# Mutating a minibinder against the terminase small subunit

## The starting design

The starting design is a 92-residue minibinder that sits against its target, the terminase small subunit, mainly through its second and third helices. All structures and binding outcomes here come from computation, not measurement.

Target sequence: MSFMQLKEGKELITARNKIEKDLKQQLKDKNLTSPIYEDRVNAYLYYWDMEQNLLRDINERGFYVEYDNGGGQKGTRKNDSALLLQKYTKQAMDILQFLSLKPPSEVKNTGSELHDPAL

Starting binder sequence: SIYILGKDNAKSLIKYIIKLGKKEKPEEKITDKELEEIMNLALKDGDTELVKTLVIIINDFEKENGIVNLNDIITIIILPDGSAIVTQHPSQ

Here is the predicted structure of the unmutated complex.
């Protein structure tokens, strides 16, 4: 099976629907029936949508972009999309942790920080 | 800090390390610049979960060190269960 580039159009919608179905099924299996739990799943899907948009921008413009301040000063700065991607990814992870849900099959496990108190 | 990558992300990371011309070993040392190249390769392949994970790791490394340093060394250790440990130390 060959690797696919970033998902677009129908593939993106299909992946989103699979994620939504997976997470809502997990809520059902855990008897988490209050509307607040479904609201948290909707928030996760919002962050997931934002992640896809930011990944597309990074794919188009790169992780670092050039700037010119109009006075002949030029340089390189981190693409704001990369900074926002970190923020939204952490928010999405926090929602799964709050709900004690497993990542859907469409989303691999992400790494976690181990705190090293000696250093 | 120390970061643990799950089996799927660790396998993907090793694939890209090999694409940089390195041989597969239980412990690899790469530079911050090489890690950035890996992110670019993963993004072009659509390996978005690795990209998201590495963005978090790199941004956290930059916060801890206070500066961007392309010569810093990142150590990647493959554990027996297939997961990986990722750490960074200044070069020298």
């Amino acid at each position: 099976m060959s690797f696919m580039q970033l998902k677009e159009g129908k593939e993106l919608i299909t992946a989103r629907n699979k994620i939504e179905k997976d997470l809502k099924q997990q809520l059902k299996d855990k008897n988490l029936t209050s509307p607040i739990y479904e609201d948290r799943v909707n928030a996760y899907l919002y962050y997931w949508d934002m992640e896809q948009n930011l990944l597309r921008d990074i794919n188009e413009r790169g992780f670092y972009v050039e700037y010119d301040n109009g006075g002949g000063q030029k340089g390189t700065r981190k693409n704001d999309s990369a900074l926002l991607l970190q923020k939204y990814t952490k928010q999405a992870m926090d929602i799964l942790q709050f709900l004690s849900l497993k990542p859907p099959s469409e989303v691999k496990n992400t790494g976690s920080e181990l705190h090293d108190p000696a250093l | 800090s120390i970061y643990i990558l799950g089996k799927d992300n660790a396998k993907s990371l090793i694939k890209y390390i090999i694409k940089l011309g390195k041989k597969e070993k239980p412990e690899e040392k790469i530079t911050d610049k090489e890690l950035e190249e890996i992110m670019n390769l993963a993004l072009k392949d659509g390996d978005t979960e690795l990209v998201k994970t590495l963005v978090i790791i790199i941004n956290d490394f930059e916060k801890e060190n206070g500066i961007v340093n392309l010569n810093d060394i990142i150590t990647i250790i493959i554990l027996p269960d297939g997961s990986a440990i990722v750490t960074q130390h200044p070069s020298q």

Binder residues M39, N40, L43 and V51 gather around target F63, while binder E36 rests on target Y64. Along helix 3, binder K52, D60 and E62 form salt bridges with target E51, K90 and K78, respectively, and binder N59 hydrogen-bonds to target K78 and Q86. Binder E49 and N9 reach a target loop at V107 and N109.

Each round tests a mutation against the baseline, the best design so far.

## Round 1: G46N

What happens when G46, in the binder loop between helices 2 and 3, becomes asparagine?

Prediction: The modelled interaction gets much weaker. G46 only grazes target Q5 and L6, whereas N46 settles against Q5, so the contacts do not explain the loss. The turn may need the backbone freedom of glycine, which is retained.

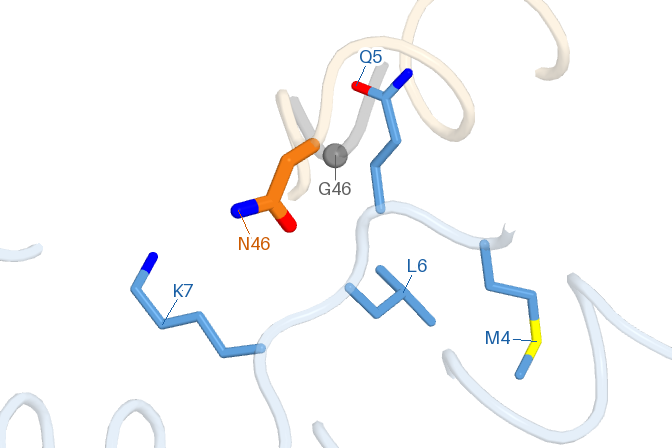
G46N near target M4, Q5, L6 and K7, with the old side chain in gray, the new one in orange and target residues in blue. In every panel, a dashed line is a polar contact in that particular model; the text goes by what most predictions agree on, which may be fewer bonds.

## Round 2: D45M

How does the binder fare with hydrophobic methionine in place of D45, at the end of helix 2?

Prediction: D45M is predicted to diminish binding sharply and is dropped. The aspartate has only faint contact with target F3 and Q5, and the variant cannot be placed reliably on the target. D45 may matter more for local structure or charge than for direct contact.

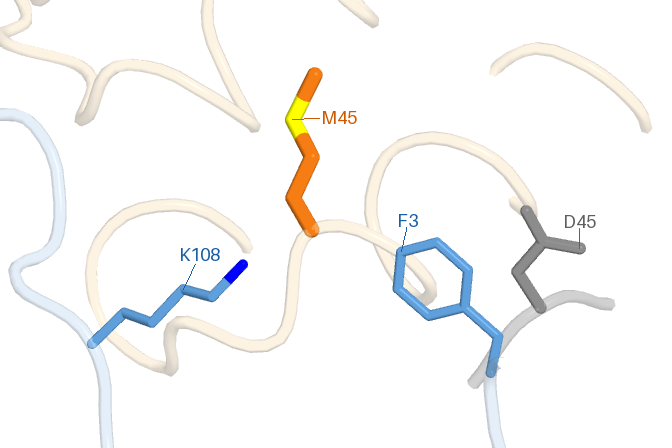
D45M laid onto the earlier design's pose, with target F3 and K108.

## Round 3: D45H

What does histidine, with its polar ring, do at the same binder position?

Prediction: Predicted affinity is far lower, so D45 stays. Its light contact with target F3 and Q5 again gives way to an uncertain pose. Hydrogen-bonding ability alone apparently cannot replace this short, acidic side chain.

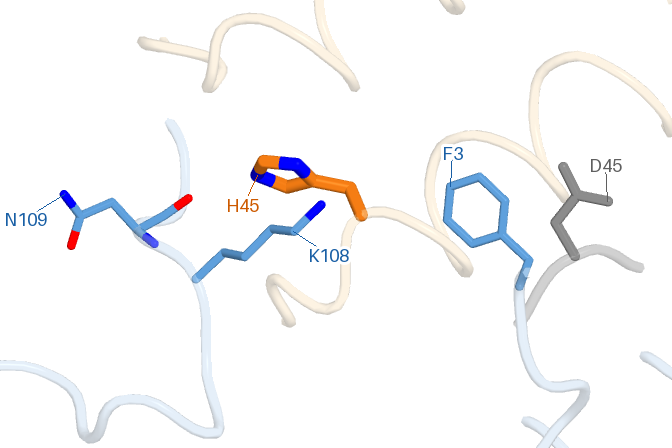
D45H superimposed on the earlier design's pose, with target F3, K108 and N109.

## Round 4: K52S

What follows from shortening binder K52, in helix 3, to serine?

Prediction: The modelled interaction becomes far weaker, and lysine is kept. K52 lies against target E51 and L85 and forms a salt bridge with E51. Serine merely brushes target L85 and T89, and binder V55 loses its packing against target Q86. A new hydrogen bond from binder E49 to the target K108 backbone does not compensate. Lysine probably suits this site because it offers both a hydrocarbon stem and a positive tip.

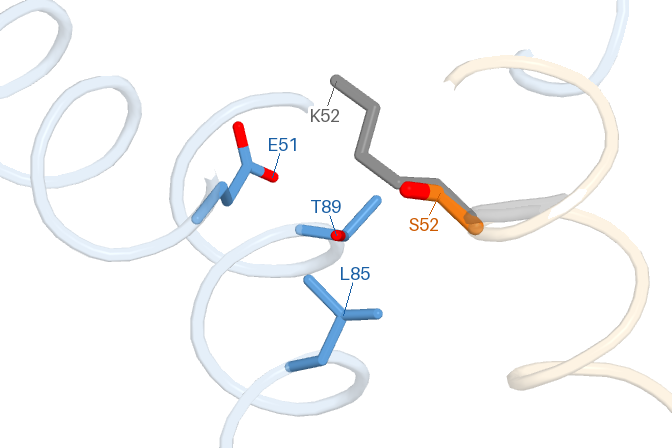
K52S with target E51, L85 and T89.

## Round 5: L43A

What is the effect of trimming binder L43, in helix 2, to alanine?

Prediction: This mutation is predicted to diminish binding and is set aside. Leucine nestles among target L6, I58, N59 and F63, while alanine meets target F3 and M4 instead. A methyl group is likely too small to cover the largely hydrophobic patch that leucine occupies.

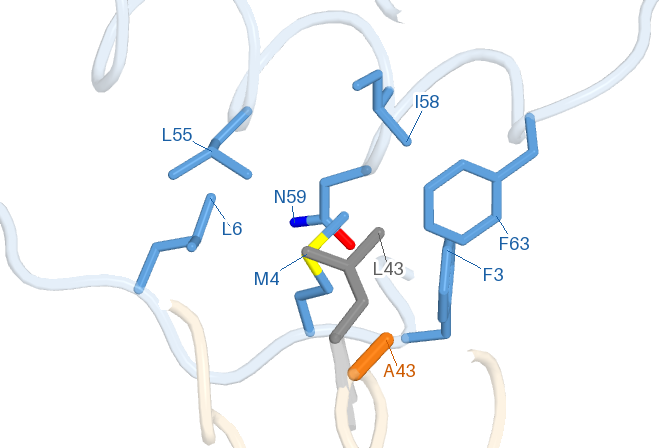
L43A with target F3, M4, L6, L55, I58, N59 and F63.

## Round 6: E64L

How does replacing the charged E64 of binder helix 3 with leucine play out?

Prediction: Predicted affinity is about the same, and the baseline stands. Neither side chain keeps a lasting contact with the target, which may explain the indifference. Binder N59 gains a hydrogen bond to the backbone of target A82, with no evident benefit.

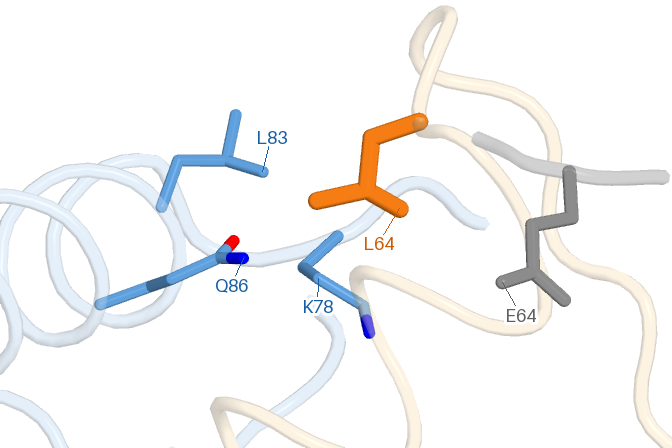
E64L with target K78, L83 and Q86, the old binder laid onto the new pose.

## Round 7: D45S

What if binder D45 becomes serine, which is small, polar and uncharged?

Prediction: The modelled interaction is much weaker, and the mutation is discarded. Serine loses the aspartate's slight touch on target F3 and Q5, and the binder shifts. Binder L43 and T48 pick up target F3 and M4, respectively, while binder N40 leaves target F63 and L43 leaves target N59. Since methionine, histidine and serine all fare badly, bulk alone is an unlikely cause. The common loss is the carboxylate.

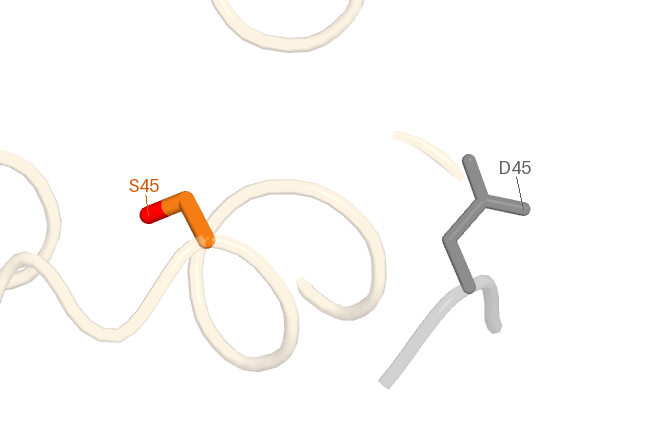
D45S with the old binder laid onto the new pose and no target residue near enough to draw.

## Round 8: E49T

What comes of exchanging binder E49, early in helix 3, for threonine?

Prediction: E49T is predicted to boost binding and becomes the baseline. Glutamate simply rests against target V107. Threonine hydrogen-bonds to the V107 backbone and lies against target K108 and T110, while binder N59 gains a hydrogen bond to the target A82 backbone. A short side chain bearing a hydroxyl probably lets the target loop come close and gives its backbone a partner.

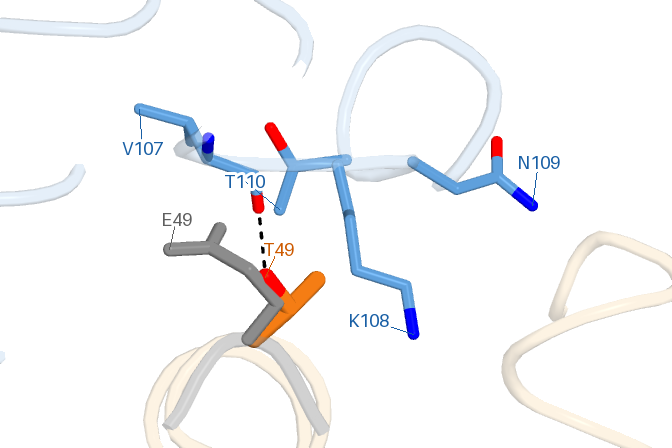
E49T with target V107, K108, N109 and T110.

## Round 9: N9E

With T49 in place, what does glutamate do in place of N9 in binder helix 1?

Prediction: The modelled interaction is essentially unchanged, so N9 remains. In this baseline it only skims target N109, and glutamate makes similarly faint contact with target N109, S112 and E113. The added charge seems to find no useful partner.

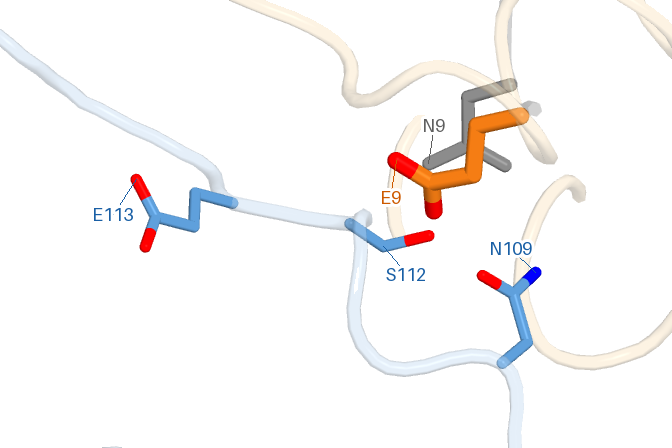
N9E with target N109, S112 and E113.

## Round 10: V51I

How does the design respond when binder V51, in helix 3, grows into isoleucine?

Prediction: Predicted affinity is much lower, and valine is retained. Both side chains press against target F63, so the contacts alone give no explanation. One possibility is that the space is already snug and an extra carbon crowds it.

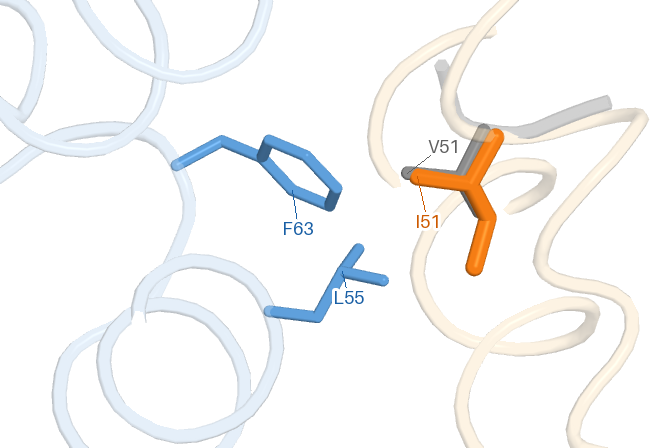
V51I with target L55 and F63.

## Round 11: L5Y

What happens when tyrosine replaces L5 in the binder's first strand?

Prediction: L5Y is predicted to diminish binding greatly and is not kept. Leucine makes glancing contact with target E113, and tyrosine holds no consistent contact. That difference seems too small to be the cause, so the larger ring may instead disturb the binder's own packing.

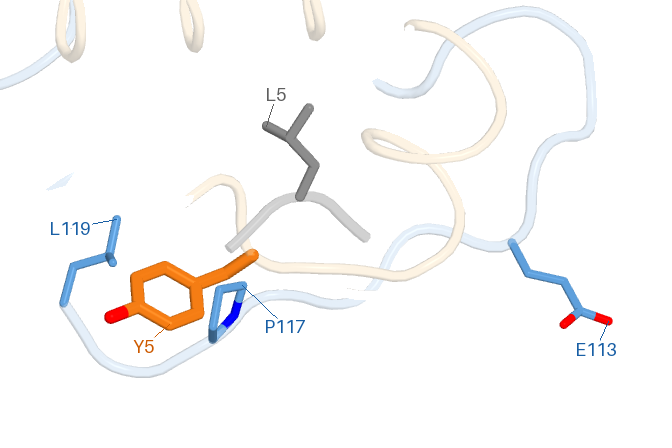
L5Y with target E113, P117 and L119.

## Round 12: I67G

What results from changing I67, in the binder loop after helix 3, to glycine?

Prediction: The modelled interaction gets stronger, making E49T/I67G the baseline. Neither isoleucine nor glycine engages the target steadily, and the gains appear elsewhere. Binder V68 and L70 now lean on target Y64, and binder T49 hydrogen-bonds to the backbone of target K108. Glycine plausibly lets the loop bend so that its hydrophobic neighbours reach the aromatic ring.

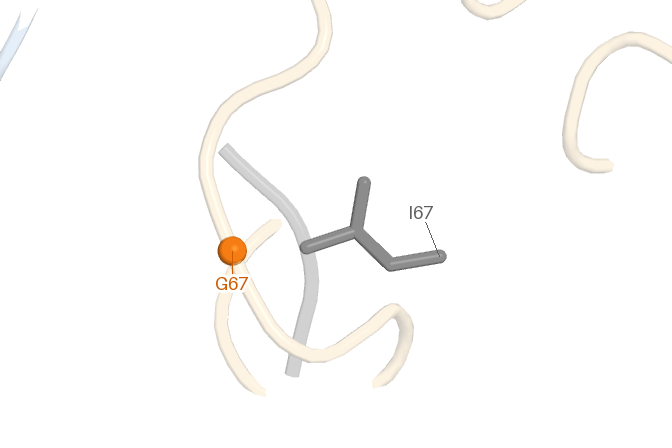
I67G, with no target residue close enough to show.

## Round 13: S12P

What does proline do in place of S12, within binder helix 1?

Prediction: Predicted affinity is far lower, and serine stays. S12 lightly touches target K108, whereas proline has no persistent target contact. Proline lacks the backbone amide hydrogen used in helical hydrogen bonding, so a distorted helix is a likelier cause than the lost contact.

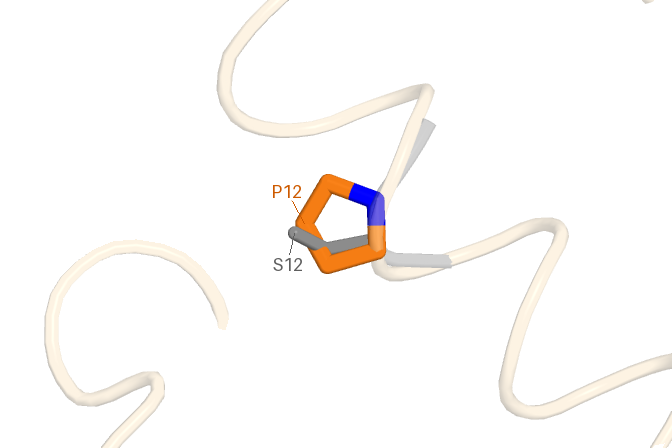
S12P with the old binder laid onto the new pose and no target residue within drawing range.

## Round 14: Y3N

How does the binder fare when Y3, in its first strand, becomes asparagine?

Prediction: The modelled interaction gets weaker, so tyrosine is kept. In the baseline its ring lies against target L114, which asparagine scarcely reaches. A small polar amide is probably a poor substitute for a broad aromatic surface beside leucine.

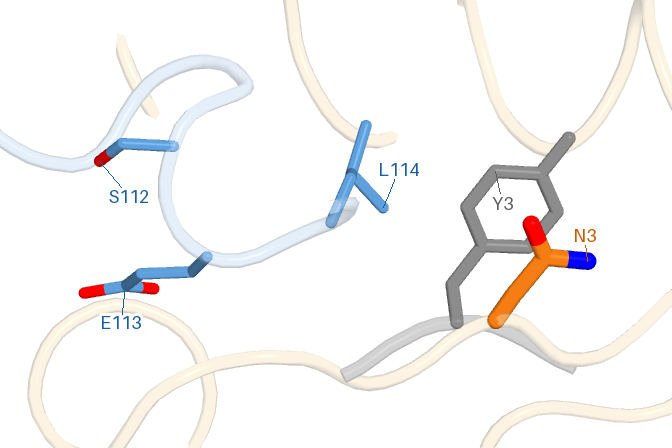
Y3N with target S112, E113 and L114.

## Round 15: I4V

What is the effect of shortening the next binder residue, I4, to valine?

Prediction: Predicted affinity holds roughly level, and the mutation is not carried forward. Isoleucine brushes target S112 and E113, while valine sits against target H115. Both are β-branched and well suited to strands, which may make them interchangeable here.

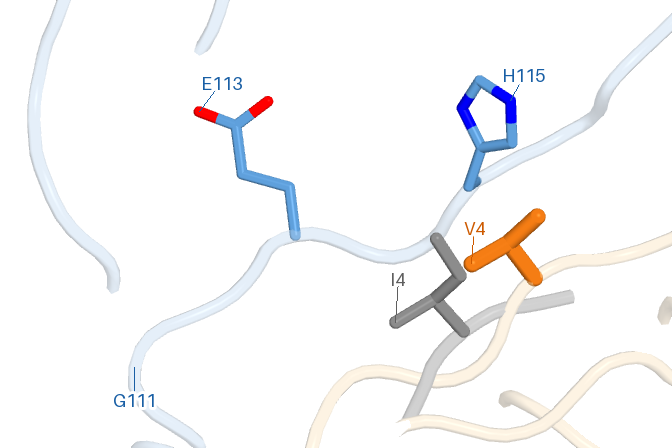
I4V with target G111, E113 and H115.

## Round 16: D47G

What if D47, in the binder loop leading into helix 3, becomes glycine?

Prediction: D47G is predicted to diminish binding severely and is rejected. The aspartate has marginal contact with target K108, and the variant yields no dependable pose. Aspartate often caps the start of a helix, so losing it may loosen this turn, especially with binder G46 next door.

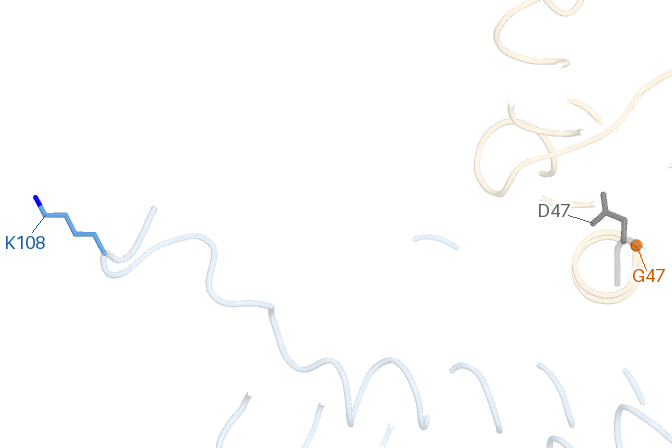
D47G with target K108.

## Round 17: T49E

What happens if binder T49 reverts to glutamate now that G67 is present?

Prediction: The modelled interaction gets far weaker, and threonine stays. T49 hydrogen-bonds to the target K108 backbone and fits against K108, N109 and T110, whereas glutamate rests only on target V107. Binder L43 also loses target L55, binder V55 trades target F63 for Q86, and binder N59 loses its hydrogen bond to the target A82 backbone. Together with round 8, this suggests that threonine helps seat the wider interface.

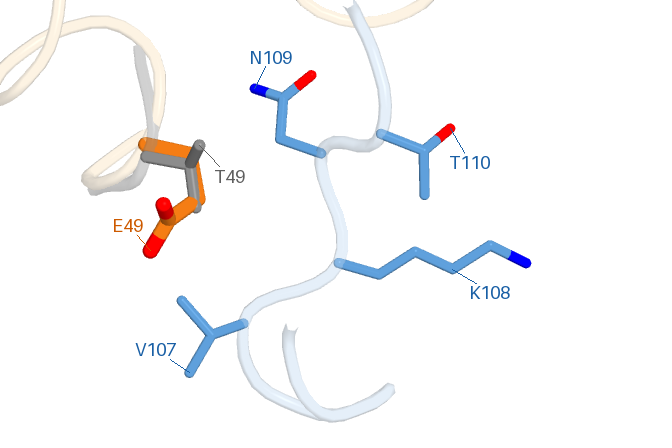
T49E with target V107, K108, N109 and T110.

## The final design

The best design overall is E49T/I67G. Its predicted affinity is far higher than that of the starting design, and its interface is modelled with confidence.

Final binder sequence: SIYILGKDNAKSLIKYIIKLGKKEKPEEKITDKELEEIMNLALKDGDTTLVKTLVIIINDFEKENGGVNLNDIITIIILPDGSAIVTQHPSQ

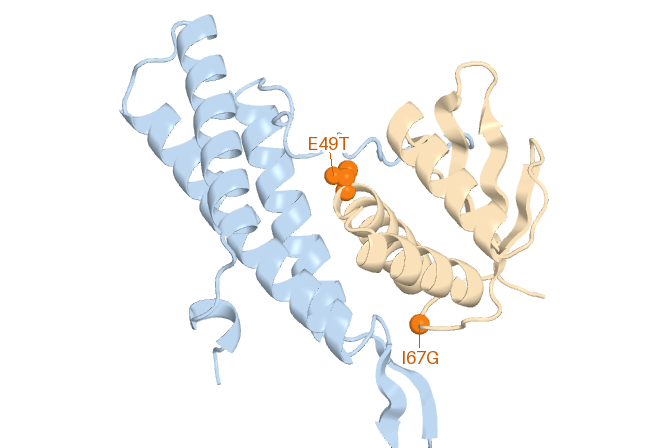
The whole final complex, with the target in pale blue, the binder in pale orange and the side chains that differ from the start as orange spheres.

## What this target wants from a binder

The predictions favor close-fitting hydrophobic side chains around target L55, I58 and F63. Binder M39, N40, L43, V51 and V55 surround F63, and size appears to matter: leucine is preferred to alanine at 43, and valine to isoleucine at 51. Target Y64 is met by binder E36, E62, V68 and L70, with glycine at binder position 67 apparently helping the loop into place.

The favored design also complements the target's charged and polar groups. Binder K52 pairs with target E51, and serine is a poor replacement. Binder D60 and E62 pair with target K90 and K78, binder N59 hydrogen-bonds to target K78, A82 and Q86, and binder I56 covers target Q86, T89 and K90, though these binder positions go untested. Along the target loop from V107 to L114, the predictions favor threonine at binder position 49 for backbone hydrogen bonding and tyrosine at position 3 for packing against L114.

They disfavor glutamate at binder position 49, proline at 12, tyrosine at 5 and every replacement tried at D45, G46 and D47. That turn hardly contacts the target, yet it appears to need preserving as much as the residues that do.